Engineer: The target is 2-amino-4-hydroxy-6-hydroxymethyldihydropteridine diphosphokinase from Desulfovibrionaceae: MHHPNDPGSPPQGEPAHVAGLQPHAATRRGWRPAFVALGSNLGEPARTLERCATALDGLLPGVRVAARSRLWQTAPLGPPGQPWYANMVVRLECAPEVTARALFAALMGLEARLGRNRVMERRWGPRILDVDLLLFGSERSGDPAMTLPHPRMWERAFVLLPLREVAPELVPDERLEGLSFSQSGTIIF

The starting design, our first baseline, is a 66-residue minibinder: EPLTIDDFTEEQKEVVEGLIEAFRRKQADLTIEWVAVFLHFIPDLPVEEITEEDLITIYEQIKRDL

Here is the predicted structure of the unmutated complex.
Amino acid sequence: MHHPNDPGSPPQGEPAHVAGLQPHAATRRGWRPAFVALGSNLGEPARTLERCATALDGLLPGVRVAARSRLWQTAPLGPPGQPWYANMVVRLECAPEVTARALFAALMGLEARLGRNRVMERRWGPRILDVDLLLFGSERSGDPAMTLPHPRMWERAFVLLPLREVAPELVPDERLEGLSFSQSGTIIF
Amino acid sequence: EPLTIDDFTEEQKEVVEGLIEAFRRKQADLTIEWVAVFLHFIPDLPVEEITEEDLITIYEQIKRDL
Repeated sequence: MHHPNDPGSPPQGEPAHVAGLQPHAATRRGWRPAFVALGSNLGEPARTLERCATALDGLLPGVRVAARSRLWQTAPLGPPGQPWYANMVVRLECAPEVTARALFAALMGLEARLGRNRVMERRWGPRILDVDLLLFGSERSGDPAMTLPHPRMWERAFVLLPLREVAPELVPDERLEGLSFSQSGTIIF
Repeated sequence: EPLTIDDFTEEQKEVVEGLIEAFRRKQADLTIEWVAVFLHFIPDLPVEEITEEDLITIYEQIKRDL
């Protein structure tokens, strides 16, 4: 996974879902939180991420959206002329029967379906949509296809800033220390 | 005779291509177990009718393209 862009400024307001009435701490017995990072830099990135976030609710029986971060826009790194990225993180709640493997497979199917570039059919070209499973409860996986926790999440401001909006307990201030200035970005509504 | 990817619709083939591309990005081994799970997310594919021979055939075709 390669995301060259960096979010810059801390968010100015509270996340849209902070005041939600979701029973986050008293979630049904056996339900687990999952965290999914969304990114896009082609077509209409903000619209694509909103469609994806909407489709995550009920993606599988027993999967519901509990919170969404705001959209973050990050400047591309590398050669000039690259499109800006939009990034967000979605917090899911998952029923006990939902496995990390089933969720991951459903996410990859959604990525393929929503990220299709009908105009430019290229196997190695830019993608309209990236969907990454960051965490599934406290599960650990060494499977290279589905490494949990996601191996690069803790190094990426464009993940950590939106993640803090939906799970501030996972991103205390010290976790953001040491991120480079090249990880700048702004918030998109 | 076993079901093959050639029997898939154009839309189903596009999803398979997306799966292959995702595994290439991760530099990960695509196992037959992962393929079996992914078949449930190919649109309009009757997974309950897929035999073990079908699964193996599909897996080998996908692996060849990785």

How does it sit?

Analyst: Every structure and effect on binding here is a computed prediction, presumably a reasonable guess, and none is measured. On the binder's second helix, Trp34 lies against target Arg101, Phe104, Asp143, Ala145 and Met146, and hydrogen-bonds to Asp143. Binder Phe38 and Phe41 cover the target helix around Ala105. From the binder's first helix, Phe23 and Lys26 reach target Ala145, while Arg25 forms a salt bridge with target Glu111.

Engineer: Categorise E14L+E21N+K26H: affinity-enhancing, affinity-reducing, or affinity-neutral.

Analyst: Predicted to be affinity-neutral, so the baseline stays. Binder Leu14 rests on target Arg116 as the glutamate did, and position 21 still has no lasting contact. Binder His26 only grazes target Pro144 and Ala145, so the lysine's packing against target Phe104 and Ala145 seems dispensable here.

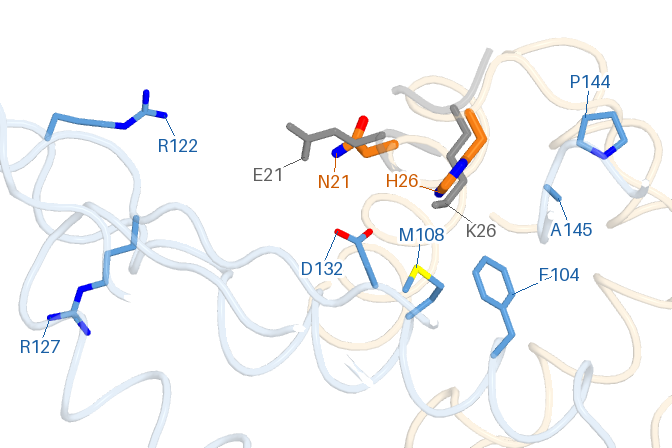
K26H and E21N near target Phe104, Arg122 and Ala145, with old side chains gray, new ones orange and target residues blue. Throughout, dashed lines are the polar contacts of just the one model drawn; the description keeps to bonds found in a majority of the models.

Engineer: Indicate whether E21N+F38Y+D65M raises, lowers, or preserves binding.

Analyst: Lowers it, in the prediction, and the binder's placement becomes uncertain. Of these positions only Phe38 touched the target, at Phe104, Ala105 and Met108. A hydroxyl may be costly on that nonpolar patch, though F38Y is not isolated.

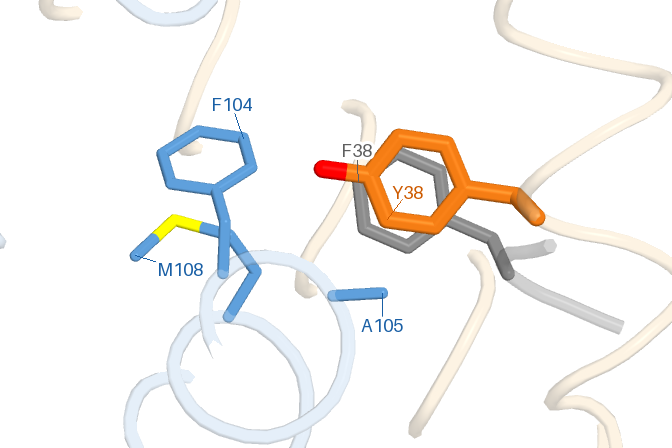
F38Y beside target Phe104, Ala105 and Met108.

Engineer: How does W34R change affinity?

Analyst: It is predicted to lower it sharply, leaving no reliable pose. Arginine presumably cannot replace the broad tryptophan ring, and it brings positive charge toward target Arg101.

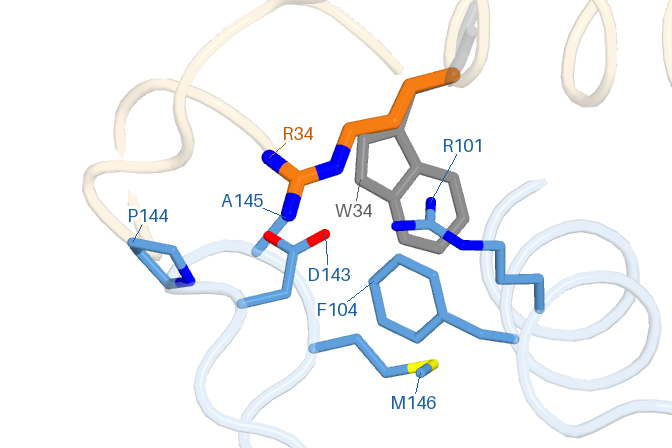
W34R overlaid on the baseline pose, with target Arg101, Phe104 and Asp143.

Engineer: Assess whether E14R+E17D+R25G is likely to gain or lose affinity.

Analyst: Likely to lose much of its predicted affinity, with no dependable placement. Binder Gly25 cannot bridge to target Glu111 and may loosen its own helix, while binder Arg14 would face the like charge of target Arg116. Either could contribute.

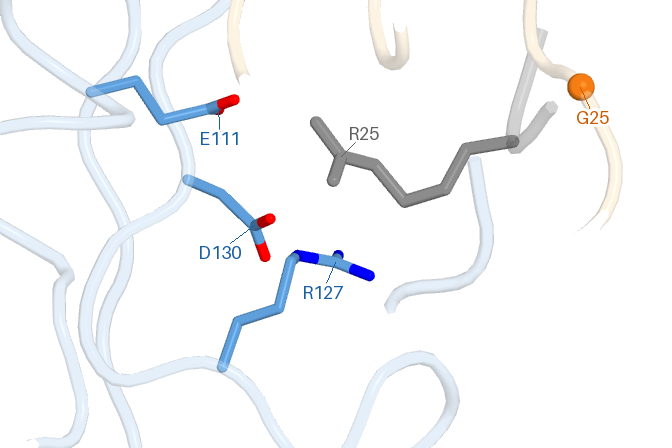
R25G overlaid on the baseline pose, with target Glu111, Arg127 and Asp130.

Engineer: How would you categorise R24K+R25K+W34E?

Analyst: Strongly affinity-reducing, as modelled, and the pose is unresolved. Both lysines keep the positive charge, so losing binder Trp34's ring and its hydrogen bond to target Asp143 is the natural suspect, though the effects are mixed together.

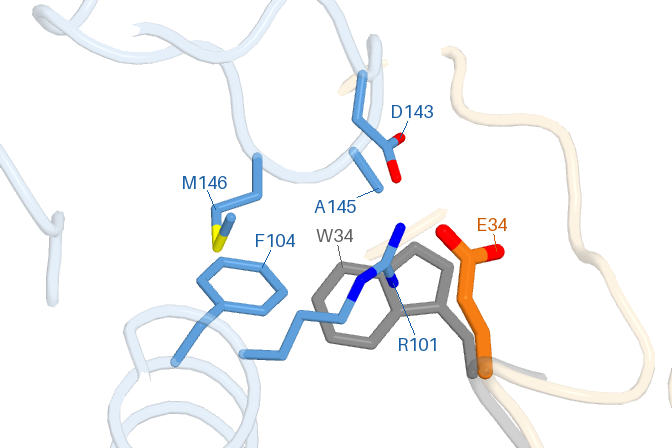
W34E overlaid on the baseline pose, with target Arg101, Asp143 and Met146.

Engineer: Does W34E alone raise, lower, or preserve binding?

Analyst: It lowers predicted binding, again without a settled pose. Glutamate offers little nonpolar surface and may repel target Asp143. The drop is smaller than with the lysines included, suggesting that they carry some cost too.

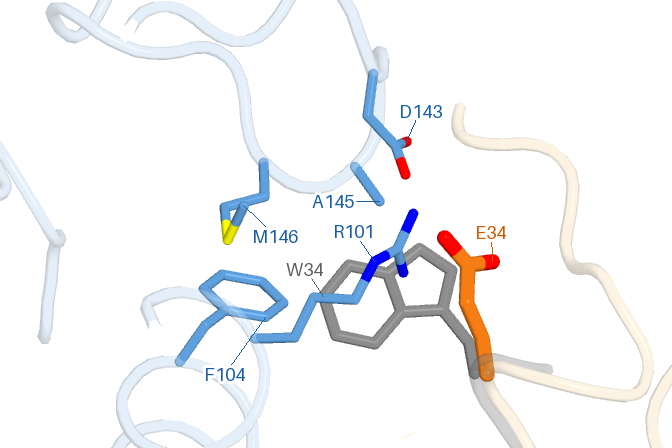
W34E alone on the baseline pose, with target Phe104, Asp143 and Ala145.

Engineer: What does R25K+A28V+I42V do to affinity?

Analyst: It is expected to lower it greatly, and the binder cannot be placed reliably. Binder Lys25 may reach target Glu111 less well than arginine, and valine may crowd the spot where binder Ala28 meets target Pro144 and Ala145. Binder Ile42 had no regular contact, but could support the fold.

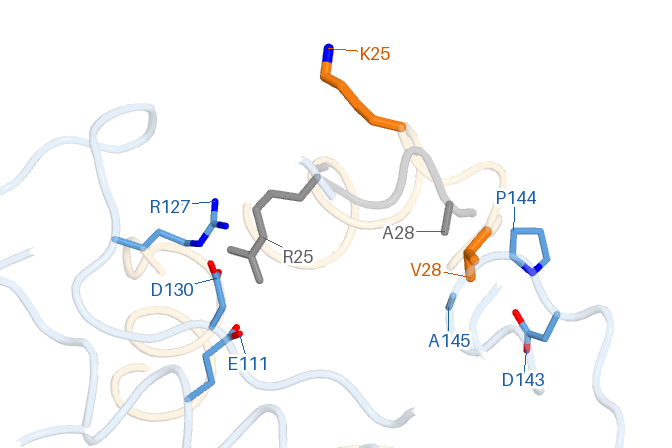
A28V and R25K on the baseline pose, with target Glu111, Pro144 and Ala145.

Engineer: Is W34I likely to gain or lose affinity?

Analyst: Likely to lose it, by the prediction, with the pose in doubt. Hydrophobicity alone appears insufficient: isoleucine lacks both the flat ring and the hydrogen-bond donor for target Asp143.

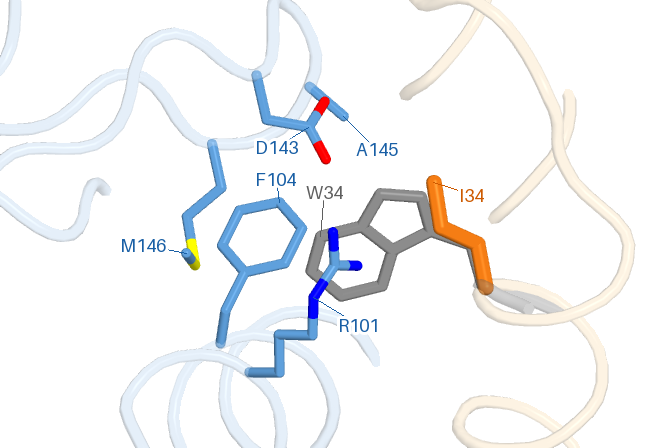
W34I on the baseline pose, with target Phe104, Asp143 and Met146.

Engineer: Categorise V37I.

Analyst: Affinity-enhancing in the prediction, and it becomes the baseline. Binder Val37 only brushed target Arg101 and Ala105, whereas isoleucine sits against both. Its extra carbon probably closes a small gap.

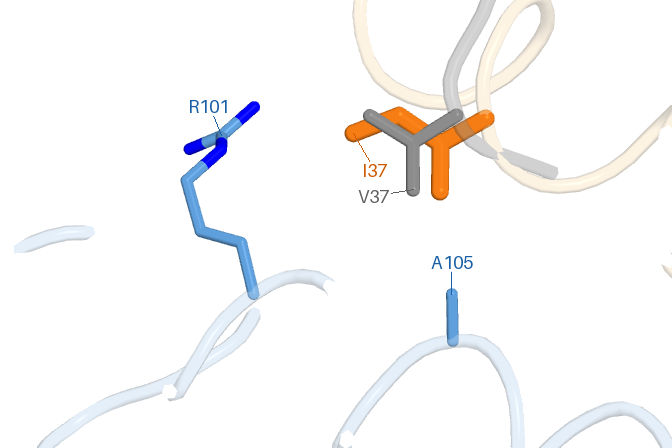
V37I beside target Arg101 and Ala105.

Engineer: Indicate whether E33F raises, lowers, or preserves binding.

Analyst: Lowers it, as computed. Binder Glu33 lightly touched target Arg101, while phenylalanine finds no stable partner, so a favorable charge may be lost for nothing. Binder Arg25 also now presses against the similarly charged target Arg127.

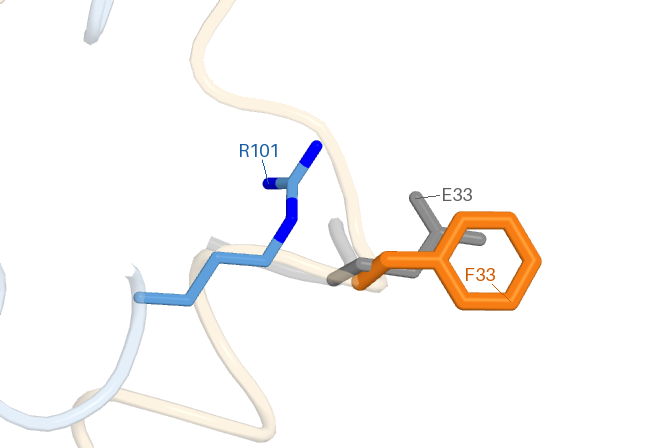
E33F near target Arg101.

Engineer: How does V15L+L19Y+R25H change affinity?

Analyst: It raises predicted affinity, and all three substitutions enter the baseline. Binder Leu19 touched target Met108; tyrosine keeps that contact, adds target Gly109, and hydrogen-bonds to the target backbone at Ala105 and Gly109. Binder His25 gives up the salt bridge and skims target Arg127 and Asp130, while binder Leu15 meets target Arg113 as valine did. Elsewhere, binder Lys26 gains target Met108, and binder Phe38 leaves target Ala105 and Met108. The tyrosine is a plausible contributor, but this design cannot assign credit.

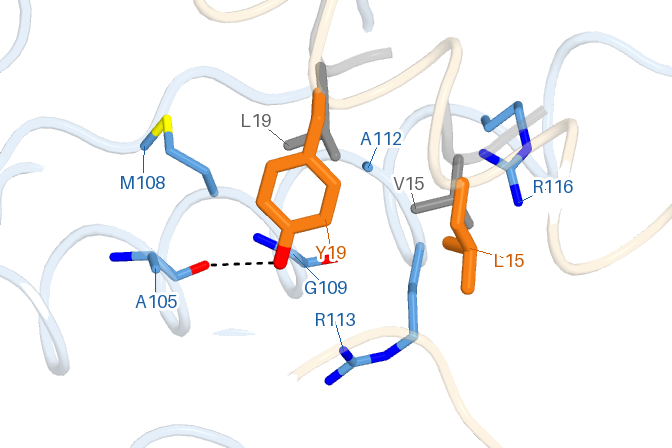
L19Y and V15L with target Ala105, Met108, Gly109 and Arg113.

Engineer: Assess whether the reversal L15V is likely to gain or lose affinity.

Analyst: Likely to gain, as modelled, giving a new baseline. Binder Val15 loses touch with target Arg113, while binder His25 gains a hydrogen bond to target Arg127. The smaller side chain may let the helix settle differently. The preceding gain thus seems to belong to L19Y+R25H.

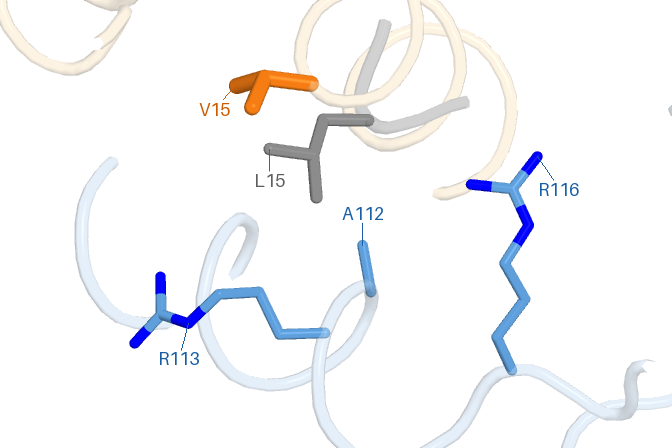
L15V near target Ala112, Arg113 and Arg116.

Engineer: Which category fits I20V+F23Q+R24G?

Analyst: Strongly affinity-reducing by prediction, with no trustworthy pose. Binder Phe23 covered target Phe104 and Ala145, and binder Arg24 lay against target Trp124. Polar glutamine and flexible glycine probably weaken both patches, though their shares are unknown.

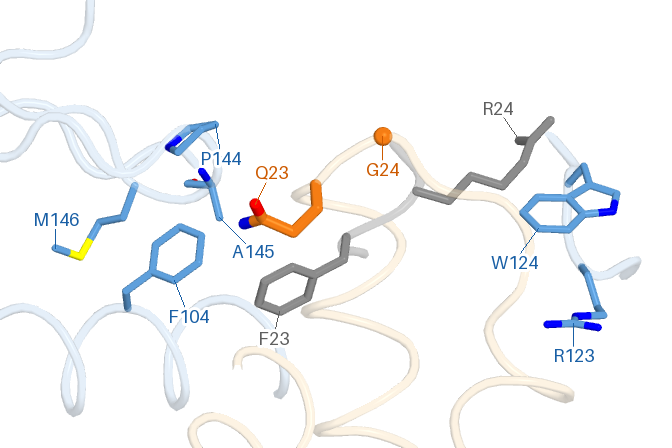
F23Q and R24G on the baseline pose, with target Phe104, Trp124 and Ala145.

Engineer: Does W34D raise, lower, or preserve binding?

Analyst: It lowers computed binding. Binder Asp34 forms a salt bridge with target Arg101 and touches target Ala105, but the pose shifts. Binder Tyr19 loses target Ala105, and binder Phe23 loses target Ala145. The charge pair apparently cannot repay the missing ring.

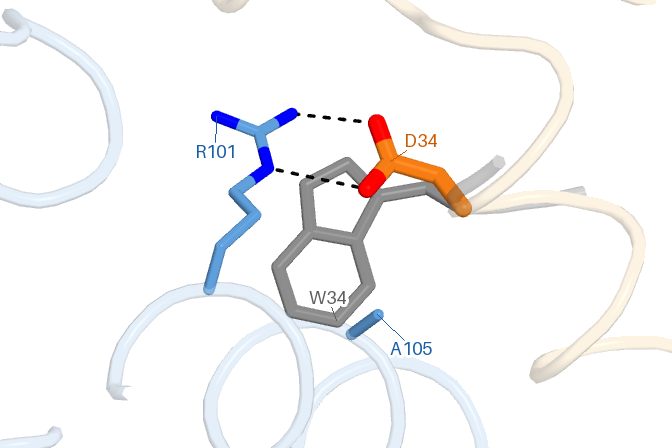
W34D with target Arg101 and Ala105, the old binder overlaid on the new pose.

Engineer: How does E17D+H25N+I37Q change affinity?

Analyst: Probably lowers it, according to the prediction. Binder Asn25 still touches target Arg127 but lacks the hydrogen bond, and binder Asp17 scarcely reaches target Arg116. Binder Gln37 spreads over target Arg101, Ala102 and Ala105, yet its amide may suit those alanines poorly. No single cause is isolated.

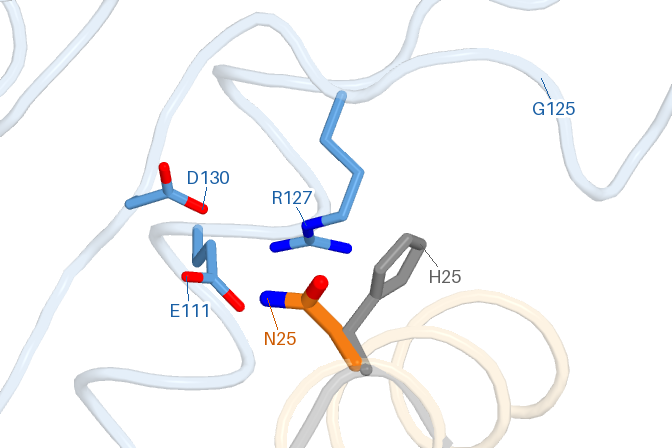
H25N near target Glu111, Arg127 and Asp130.

Engineer: Is E21I likely to gain or lose affinity?

Analyst: Likely neither; predicted affinity holds, and the baseline keeps Glu21. Isoleucine trades a faint contact with target Arg122 for packing against target Trp124. The contacts do not explain why that brings no gain.

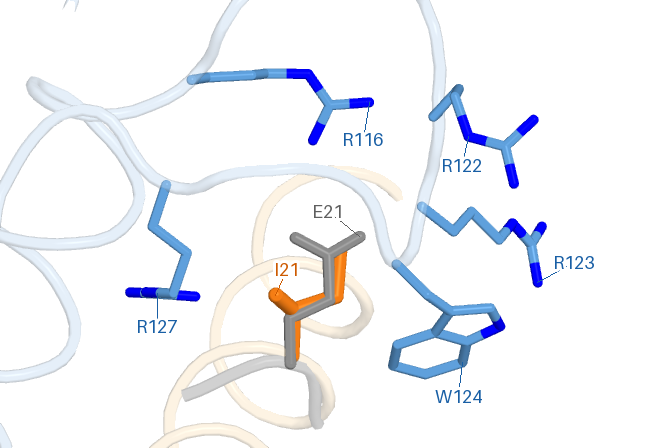
E21I near target Arg122 and Trp124.

Engineer: Categorise G18E+F23Y+E33W.

Analyst: Predicted to be strongly affinity-reducing, with the placement unclear. Binder Gly18 lies close to target Ala112 and Arg116, where glutamate may not fit. Binder Tyr23 adds a hydroxyl at a nonpolar patch, and Trp33 removes the binder's charge near target Arg101. Any of these could matter.

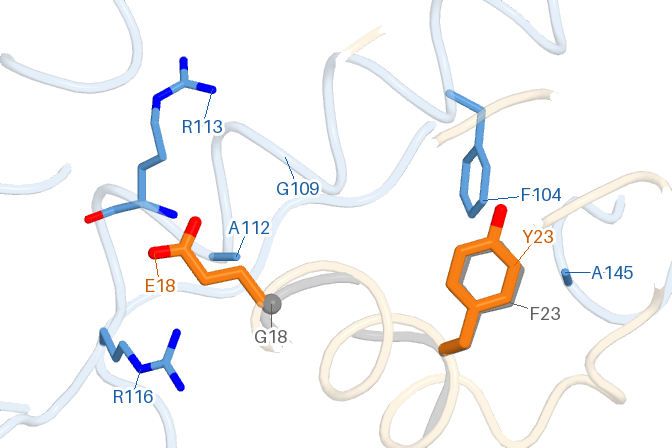
G18E and F23Y on the baseline pose, with target Phe104, Ala112, Arg116 and Ala145.

Engineer: Which design is best overall?

Analyst: The one carrying L19Y+R25H+V37I, which has a confidently modelled interface and is predicted to bind far better than the start: EPLTIDDFTEEQKEVVEGYIEAFRHKQADLTIEWVAIFLHFIPDLPVEEITEEDLITIYEQIKRDL

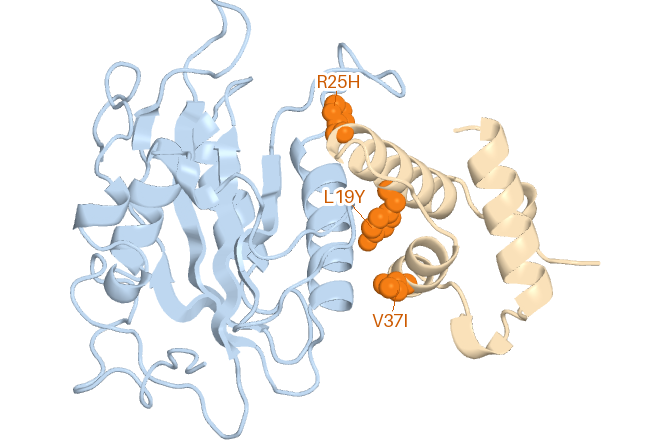
The final complex, target pale blue and binder pale orange, with side chains that differ from the start as orange spheres.

Engineer: What does this target want from a binder?

Analyst: The predictions favor tryptophan at binder position 34, spanning target Arg101, Phe104 and Met146 and hydrogen-bonding to Asp143. Arginine, glutamate, aspartate and isoleucine all fare worse there. Around it they favor nonpolar packing: binder Ile37 on target Arg101, binder Phe23 on target Phe104 and Ala145, and binder Phe41, never varied, by target Leu60 and Ala106.

Among polar contacts, the favored design pairs binder Tyr19 with the target's Ala105 backbone, binder His25 with target Arg127, and binder Lys26 with target Val131 and Asp132.

The predictions disfavor phenylalanine at binder position 33 and prefer valine to leucine at 15. More tentatively, since these substitutions come in groups, they argue against glycine at 24 or 25, extra bulk at 18 or 28, and added polarity at 23, 37 or 38.